# Side-chain swaps in a minibinder against a NIPSNAP domain-containing protein

Target sequence: MIYEQRTYRITPGKAPEFLKLYEAEGLHIITRYAKLAGCWVSDSGVLNAVTFIWAYEDYGHRSAQRAKLGADLEWQNFVPKILSYLVHQESIFLQPAAFSPLD

Starting binder sequence: GLVTGVRKVRDFKDPKKPSVVVIDIDGKEQTVVFSDDLDEVKRQLKKVLGDDFRVVDEKHRIFETTQGQQLLFKDQVKNNNV

Predicted structure:
């Protein structure tokens, strides 16, 4: 398994509204293509940030699943609803250590 | 140089601005701009990394540094890459 950490900086004060909308309308779509390992709101450091960690089998699988997500019409209709909340996005990739509780 | 960081970045303040891969080499940030032109990506990587990268998957635009860091340049199709 490989993991992608996606961190979004959200318009100040709008993180709760973004998460509510994502949970109600976006989560069931993206989870067709990726396993959610966790989602956090920053409590310190860079504030107004939401971090998702997604699991994939490998980098080729991640590439294929992101392409399927991008082609999903429900996702295409959802994304415009959240774009105005977003300021900045960063991604990094993670490989689990042998003792990690996530497989 | 020694690669000390790799991350993908998108700035939503300008929605026409493409995503980039930021590569830190010896404490200095270098950027490779996403492009549908595979040869352009290779050209940028050559400028930043010299010969210290390899192609893993051309179709998916997956590259690897000789130190083993994965560089992914294929995003979702269209401007819905979130």
């Amino acid at each position: 398994m490989i993991y992608e950490q996606r961190t979004y900086r959200i318009t100040p004060g709008k993180a709760p509204e973004f998460l509510k909308l994502y949970e109600a309308e976006g989560l069931h779509i993206i989870t067709r293509y990726a396993k959610l390992a966790g989602c956090w709101v920053s409590d310190s450091g860079v504030l107004n940030a939401v971090t998702f960690i997604w699991a994939y089998e490998d980098y080729g699988h991640r590439s294929a699943q992101r392409a399927k997500l991008g082609a999903d019409l429900e996702w295409q209709n959802f994304v415009p609803k959240i774009l105005s909340y977003l300021v900045h996005q960063e991604s990094i990739f993670l490989q689990p250590a042998a003792f990690s509780p996530l497989d | 140089g020694l690669v000390t960081g790799v991350r993908k970045v998108r700035d939503f303040k300008d929605p026409k601005k493409p995503s980039v891969v930021v590569i830190d080499i010896d404490g200095k940030e270098q950027t490779v701009v996403f492009s549908d032109d595979l040869d352009e990506v290779k050209r940028q990587l050559k400028k930043v990394l010299g010969d210290d990268f390899r192609v893993v998957d051309e179709k998916h635009r997956i590259f690897e540094t000789t130190q083993g860091q994965q560089l992914l340049f294929k995003d979702q199709v269209k401007n819905n890459n979130v």

The site on the target, a NIPSNAP domain-containing protein, comprised a strand running from V87 to F93, nearby strand residues E4, R6 and Y8, and helices bearing Y59, R62, S63, R66, V79 and L83. The 82-residue binder paired its first strand with the target's strand, while its later strands and tail reached the helices. All structures were predictions, and effects on binding were computed from their interfaces rather than measured. Each mutant was compared with its parent, the best design up to that point, and its swaps were carried forward only if it ranked higher.

1. Swapping F to A at position 12 ranked the mutant lower. F12, in the loop after the binder's first strand, had rested against target L83 and L86 through Q89. Alanine lost both L83 and a backbone hydrogen bond to target V87, suggesting that a methyl group was too small to seat the loop.

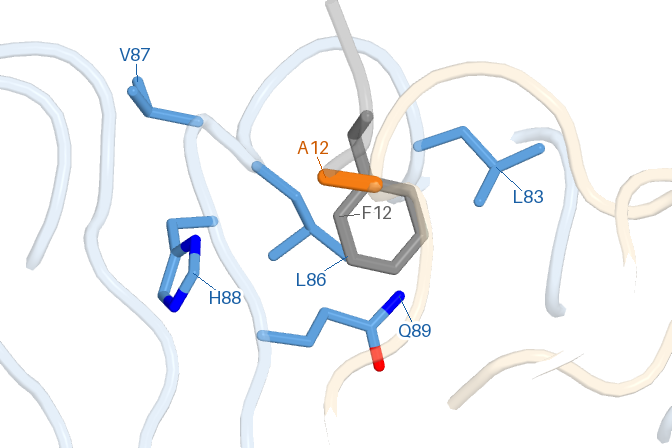
F to A at position 12 beside target L83 and L86 through Q89, with the old side chain gray, the new one orange and target residues blue. Throughout, dashed lines are the polar contacts of just the one model drawn; only those that persist from model to model count as bonds in the text.

2. With V to I at position 82, the ranking was essentially unchanged. The binder's last residue still touched target Y8 and V79, and its backbone still hydrogen-bonded to target R66. The longer side chain also reached target L83 and L86, without evident benefit.

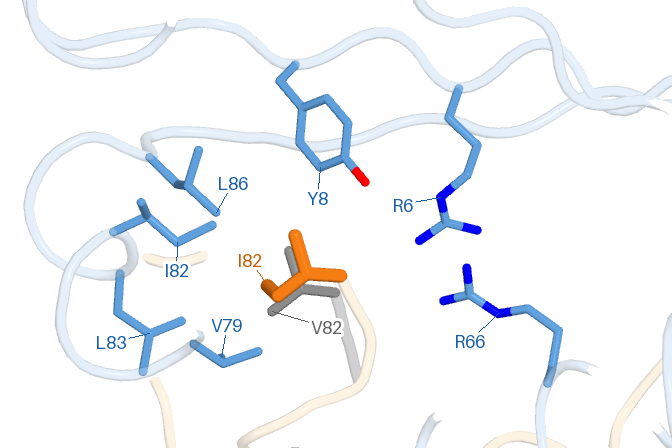
V to I at position 82, with target Y8, R66, V79, L83 and L86.

3. The mutant combining D to K at position 11 and L to Y at position 72 ranked far lower. Binder D11 had only grazed target V87, whereas L72, on the binder's sixth strand, had lain against target Y59 and F93. The mutant could not be placed reliably, leaving the charge reversal and the bulky phenol both possible causes.

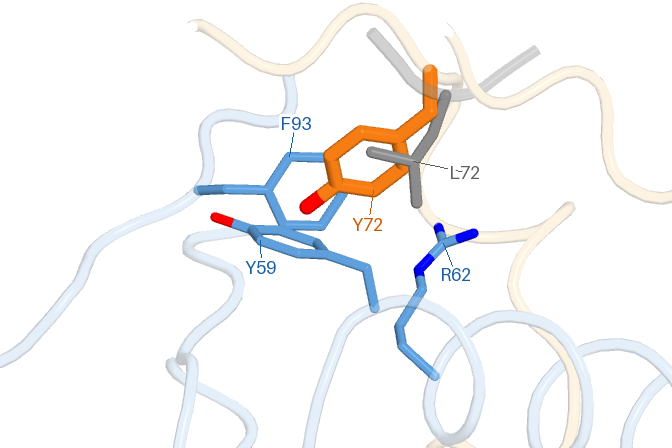
L to Y at position 72, overlaid on the parent's pose, with target Y59, R62 and F93.

4. Together, V to Y at position 9 and N to Y at position 81 ranked about level with the parent. Binder Y9 covered target H88 and E90, as valine had. In the tail, Y81 met target V79 where asparagine had brushed target R6 and R66. Both rings appeared to be tolerated.

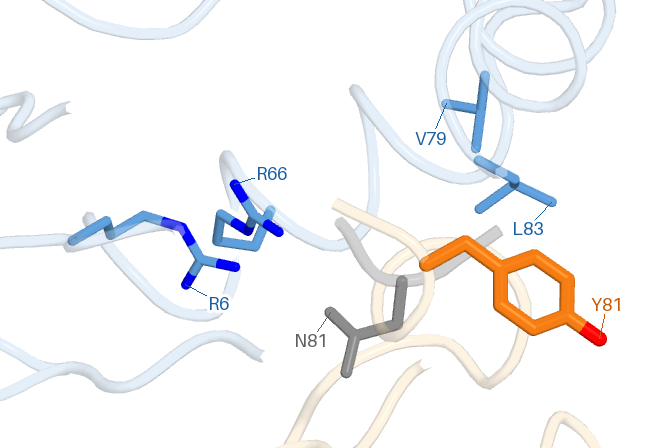
N to Y at position 81, with target R6, R66, V79 and L83.

5. Changing R to N at position 7 sent the design far lower in rank. On the binder's first strand, R7 had formed a salt bridge with target E90, which short, neutral asparagine could not reproduce. No dependable binding arrangement was predicted, suggesting that this charge pair helped align the strands.

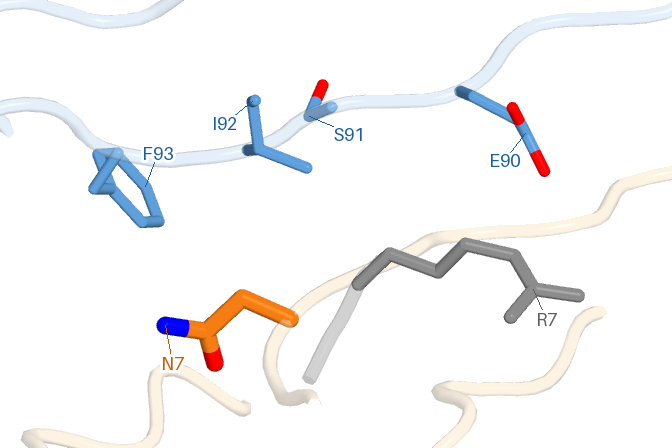
R to N at position 7, overlaid on the parent's pose, with target E90 through F93.

6. An L to F swap at position 72 made little difference to the ranking. Phenylalanine lay against target Y59 and F93 just as leucine had. An aromatic ring alone was therefore unlikely to explain mutant 3, although tyrosine's hydroxyl and the lysine at binder position 11 remained candidates.

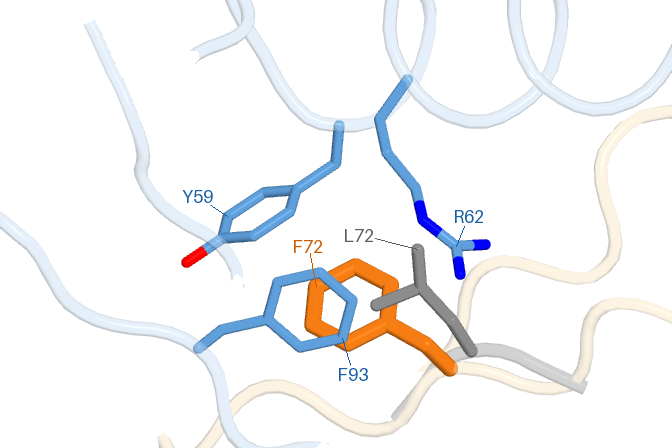
L to F at position 72, with target Y59, R62 and F93.

7. Pairing F to D at position 12 with Q to H at position 76 ranked far lower. Binder Q76, in a loop, had made no consistent contact, and the mutant had no trustworthy placement. Putting a carboxylate where phenylalanine had met target L83 and L86 was the likelier cause, though the swaps were not separated.

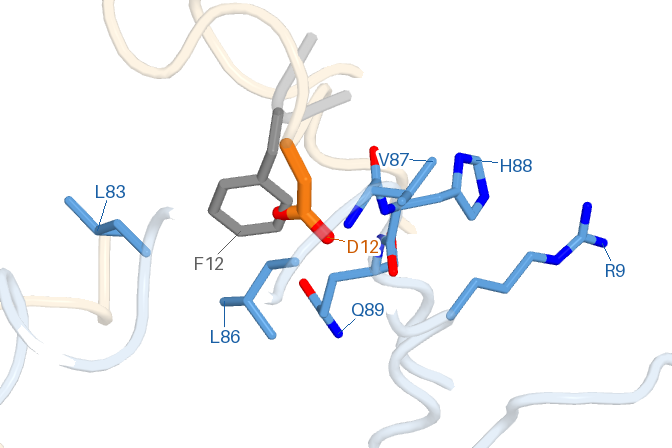
F to D at position 12, overlaid on the parent's pose, with target R9, L83 and L86 through Q89.

8. After K to Y at position 13 and H to T at position 60, the rank stayed about the same. Binder Y13 only skimmed target V87, against which lysine had rested, while threonine preserved histidine's contact with target S63. Neither loop position seemed to need its original side chain.

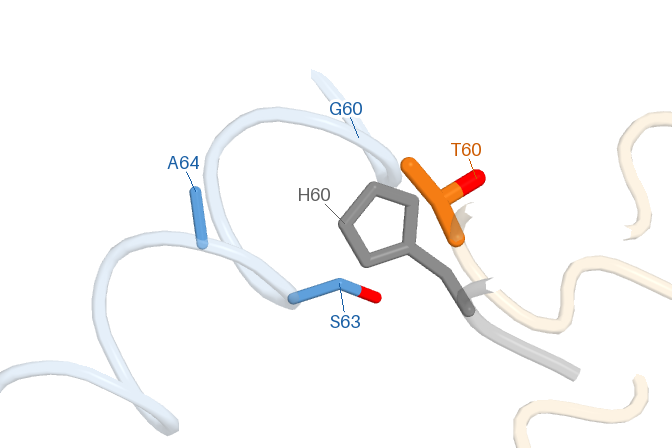
H to T at position 60, with target G60, S63 and A64.

9. The swaps L to P at position 72 and N to D at position 80 ranked alongside the parent. Proline kept target F93 but lost Y59. Binder position 80 exchanged contact with target V79 for a hydrogen bond from its backbone to target R6. Binder H60 newly reached target G60, and binder V82 met target W75 and I82, perhaps offsetting the losses.

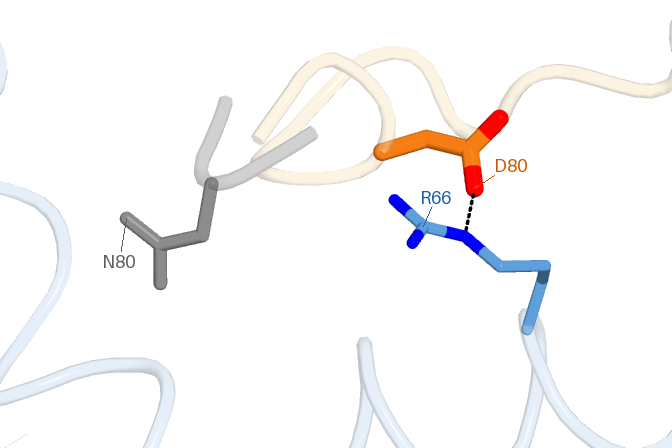
N to D at position 80 near target R66, with the parent overlaid on the mutant's pose.

10. Combining Q to P at position 70 with Q to E at position 76 ranked higher, giving a new parent. On the binder's sixth strand, proline retained glutamine's contact with target Y59 and added F93, while binder L72 lost target Y59. Previously unengaged, position 76 now formed a salt bridge with target R62, albeit near the like-charged target E4. Binder K8 also ceased to lie close to target R62. Better nonpolar packing, better charge matching or both could have accounted for the gain.

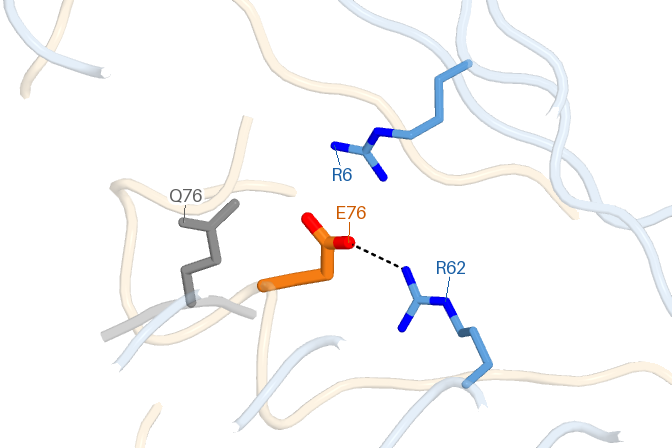
Q to E at position 76 near target R6 and R62, with the parent overlaid on the mutant's pose.

11. With F to V at position 12 and N to W at position 81, the mutant ranked lower. Valine preserved the backbone hydrogen bond to target V87 but fell short of L83. Tryptophan, replacing a loosely engaged asparagine, settled against target R6 and Q89 and hydrogen-bonded to the latter through its backbone. These additions may have been outweighed by the missing phenyl ring.

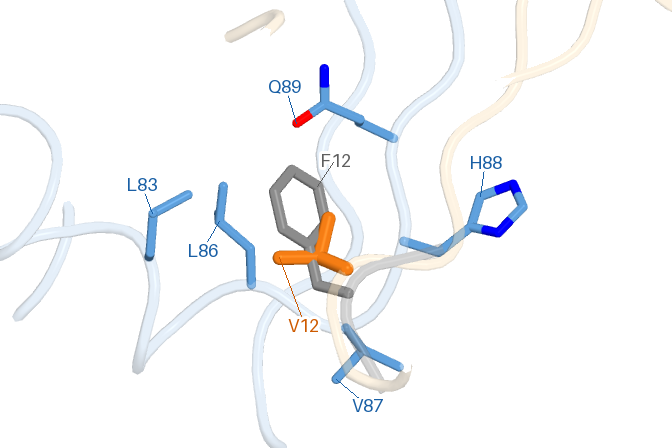
F to V at position 12, with target L83 and L86 through Q89.

12. Swapping R to Q at position 10 left the rank much as it was. This first-strand residue kept its backbone pairing with target Q89 and added side-chain packing and hydrogen bonding to it. The backbone, common to both residues, was probably what mattered.

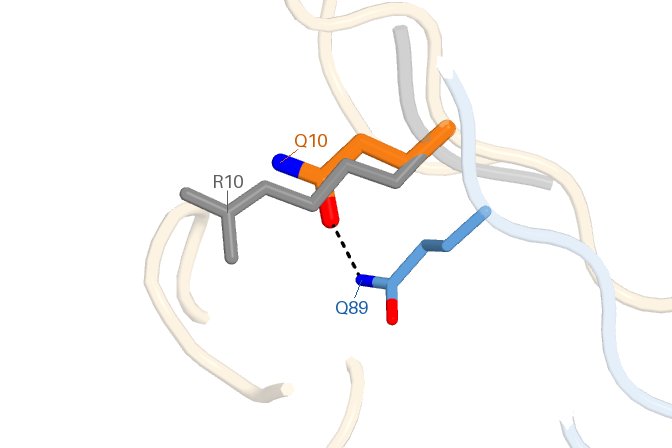
R to Q at position 10, with target Q89.

13. The mutant carrying V to H at position 9 and F to I at position 12 ranked lower. Histidine added a hydrogen bond to target H88, which valine had simply touched. Isoleucine kept the backbone bond to target V87 but no longer packed against that residue or target L83. Hydrophobicity without phenylalanine's reach seemed insufficient, although histidine's effect was not isolated.

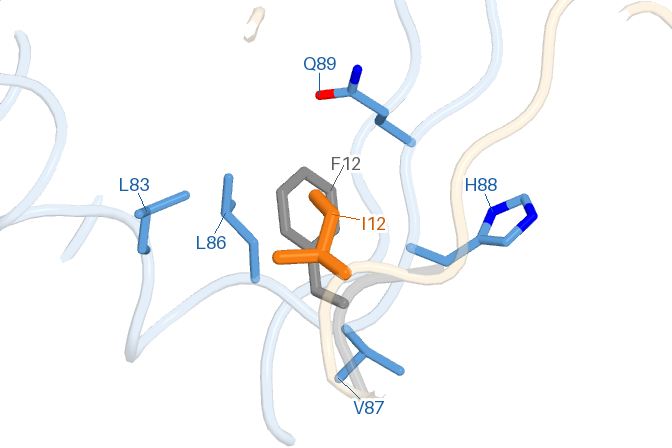
F to I at position 12, with target L83 and L86 through Q89.

14. An L to V swap at position 72 ranked higher and was carried forward. In this parent, leucine had no stable contact with the target, whereas valine nestled against target F93. The compact, strand-favoring side chain may have fitted better near binder P70. Elsewhere, binder E76 moved clear of target E4, though binder K8 again approached target R62.

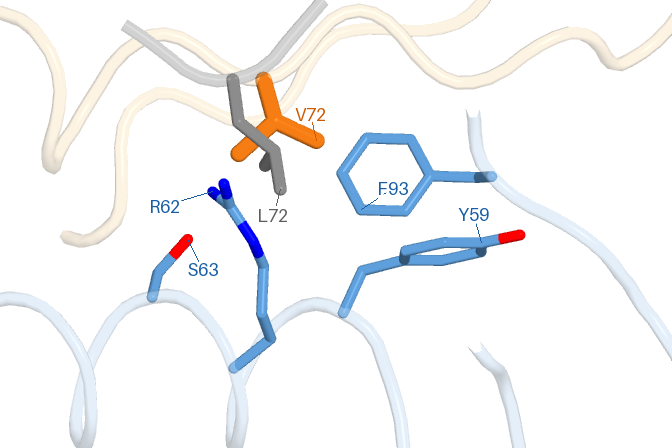
L to V at position 72, with target Y59, R62, S63 and F93.

15. Introducing K to Y at position 8 and F to P at position 12 lowered the rank. Tyrosine removed a positive charge near target R6 and R62, kept the backbone pairing with target S91, and lay against target S91 and F93. Proline, lacking an amide hydrogen, lost the backbone bond to target V87 as well as contact with L83. That disruption plausibly masked any benefit from tyrosine.

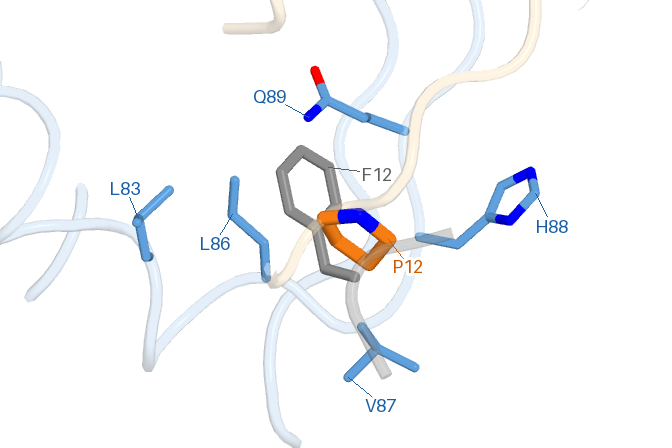
F to P at position 12, with target L83 and L86 through Q89.

16. Together, Q to K at position 30 and K to D at position 74 ranked higher, and both were retained. Position 30, on the binder's third strand, made no lasting target contact before or after. Loop residue K74 had touched target S63, whereas aspartate formed a salt bridge with target R62, taking over from binder D75. Binder N81 also gained a hydrogen bond to target W75. Reversing the charge beside an arginine was the likelier explanation, though neither swap was tested alone.

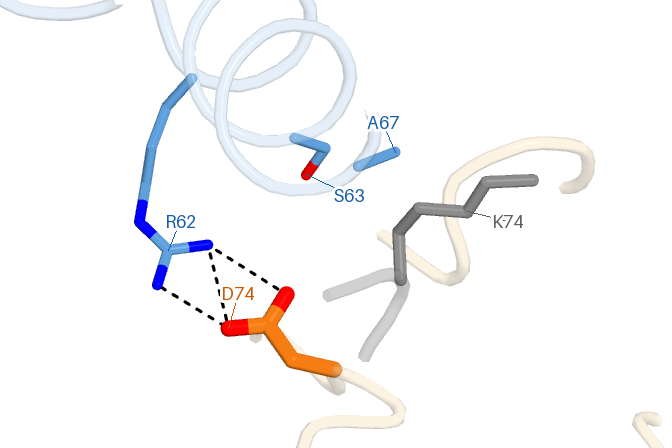
K to D at position 74, with target R62, S63 and A67.

17. With F to E at position 12 and H to S at position 60, the design ranked far lower. Glutamate kept the backbone bond to target V87 and hydrogen-bonded to target Q89, but lost target L83. Serine barely reached target S63, histidine's former partner, and binder V82 lost its backbone bond to target R66. As in mutant 7, a charge beside the target's leucines was probably costly.

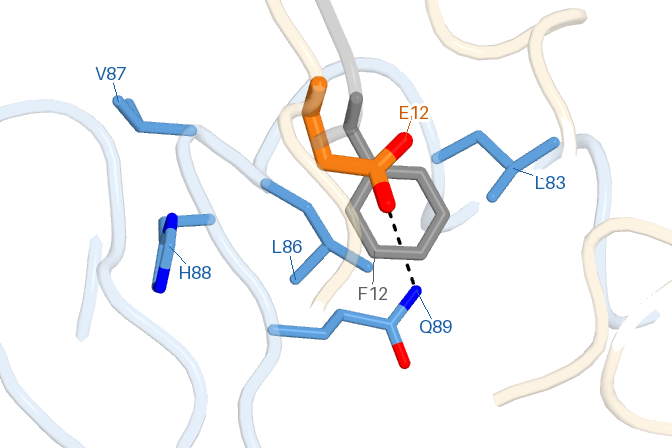
F to E at position 12, with target L83 and L86 through Q89.

The best design was mutant 16, which ranked far higher than the start and had a confidently predicted interface. It carried Q to K at position 30, Q to P at position 70, L to V at position 72, K to D at position 74 and Q to E at position 76.

Final binder sequence: GLVTGVRKVRDFKDPKKPSVVVIDIDGKEKTVVFSDDLDEVKRQLKKVLGDDFRVVDEKHRIFETTQGQPLVFDDEVKNNNV

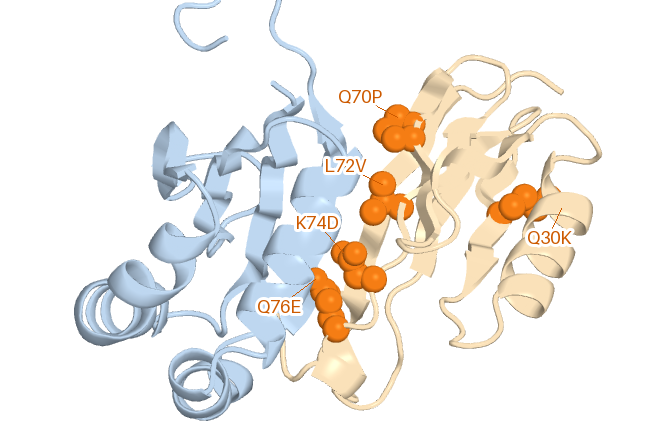
The final complex, with the target pale blue, the binder pale orange and side chains differing from the start as orange spheres.

The predictions favored a binder whose backbone at positions 8, 10 and 12 paired with target S91, Q89 and V87. This segment was flanked by arginine at position 7, facing target E90, and phenylalanine at position 12, the only residue tried there that was seen to reach target L83. They also favored compact nonpolar residues at positions 70 and 72 against the patch formed by target Y59 and F93. Acidic residues suited positions 74 and 76, where the final D74 met target R62 and E76 met target R6 and R66.

The predictions argued against giving up the salt bridge at position 7, and against smaller residues, proline and especially acids at position 12, although only alanine was tested there alone. Extra contacts at positions 10 and 82 brought no clear gain in predicted binding.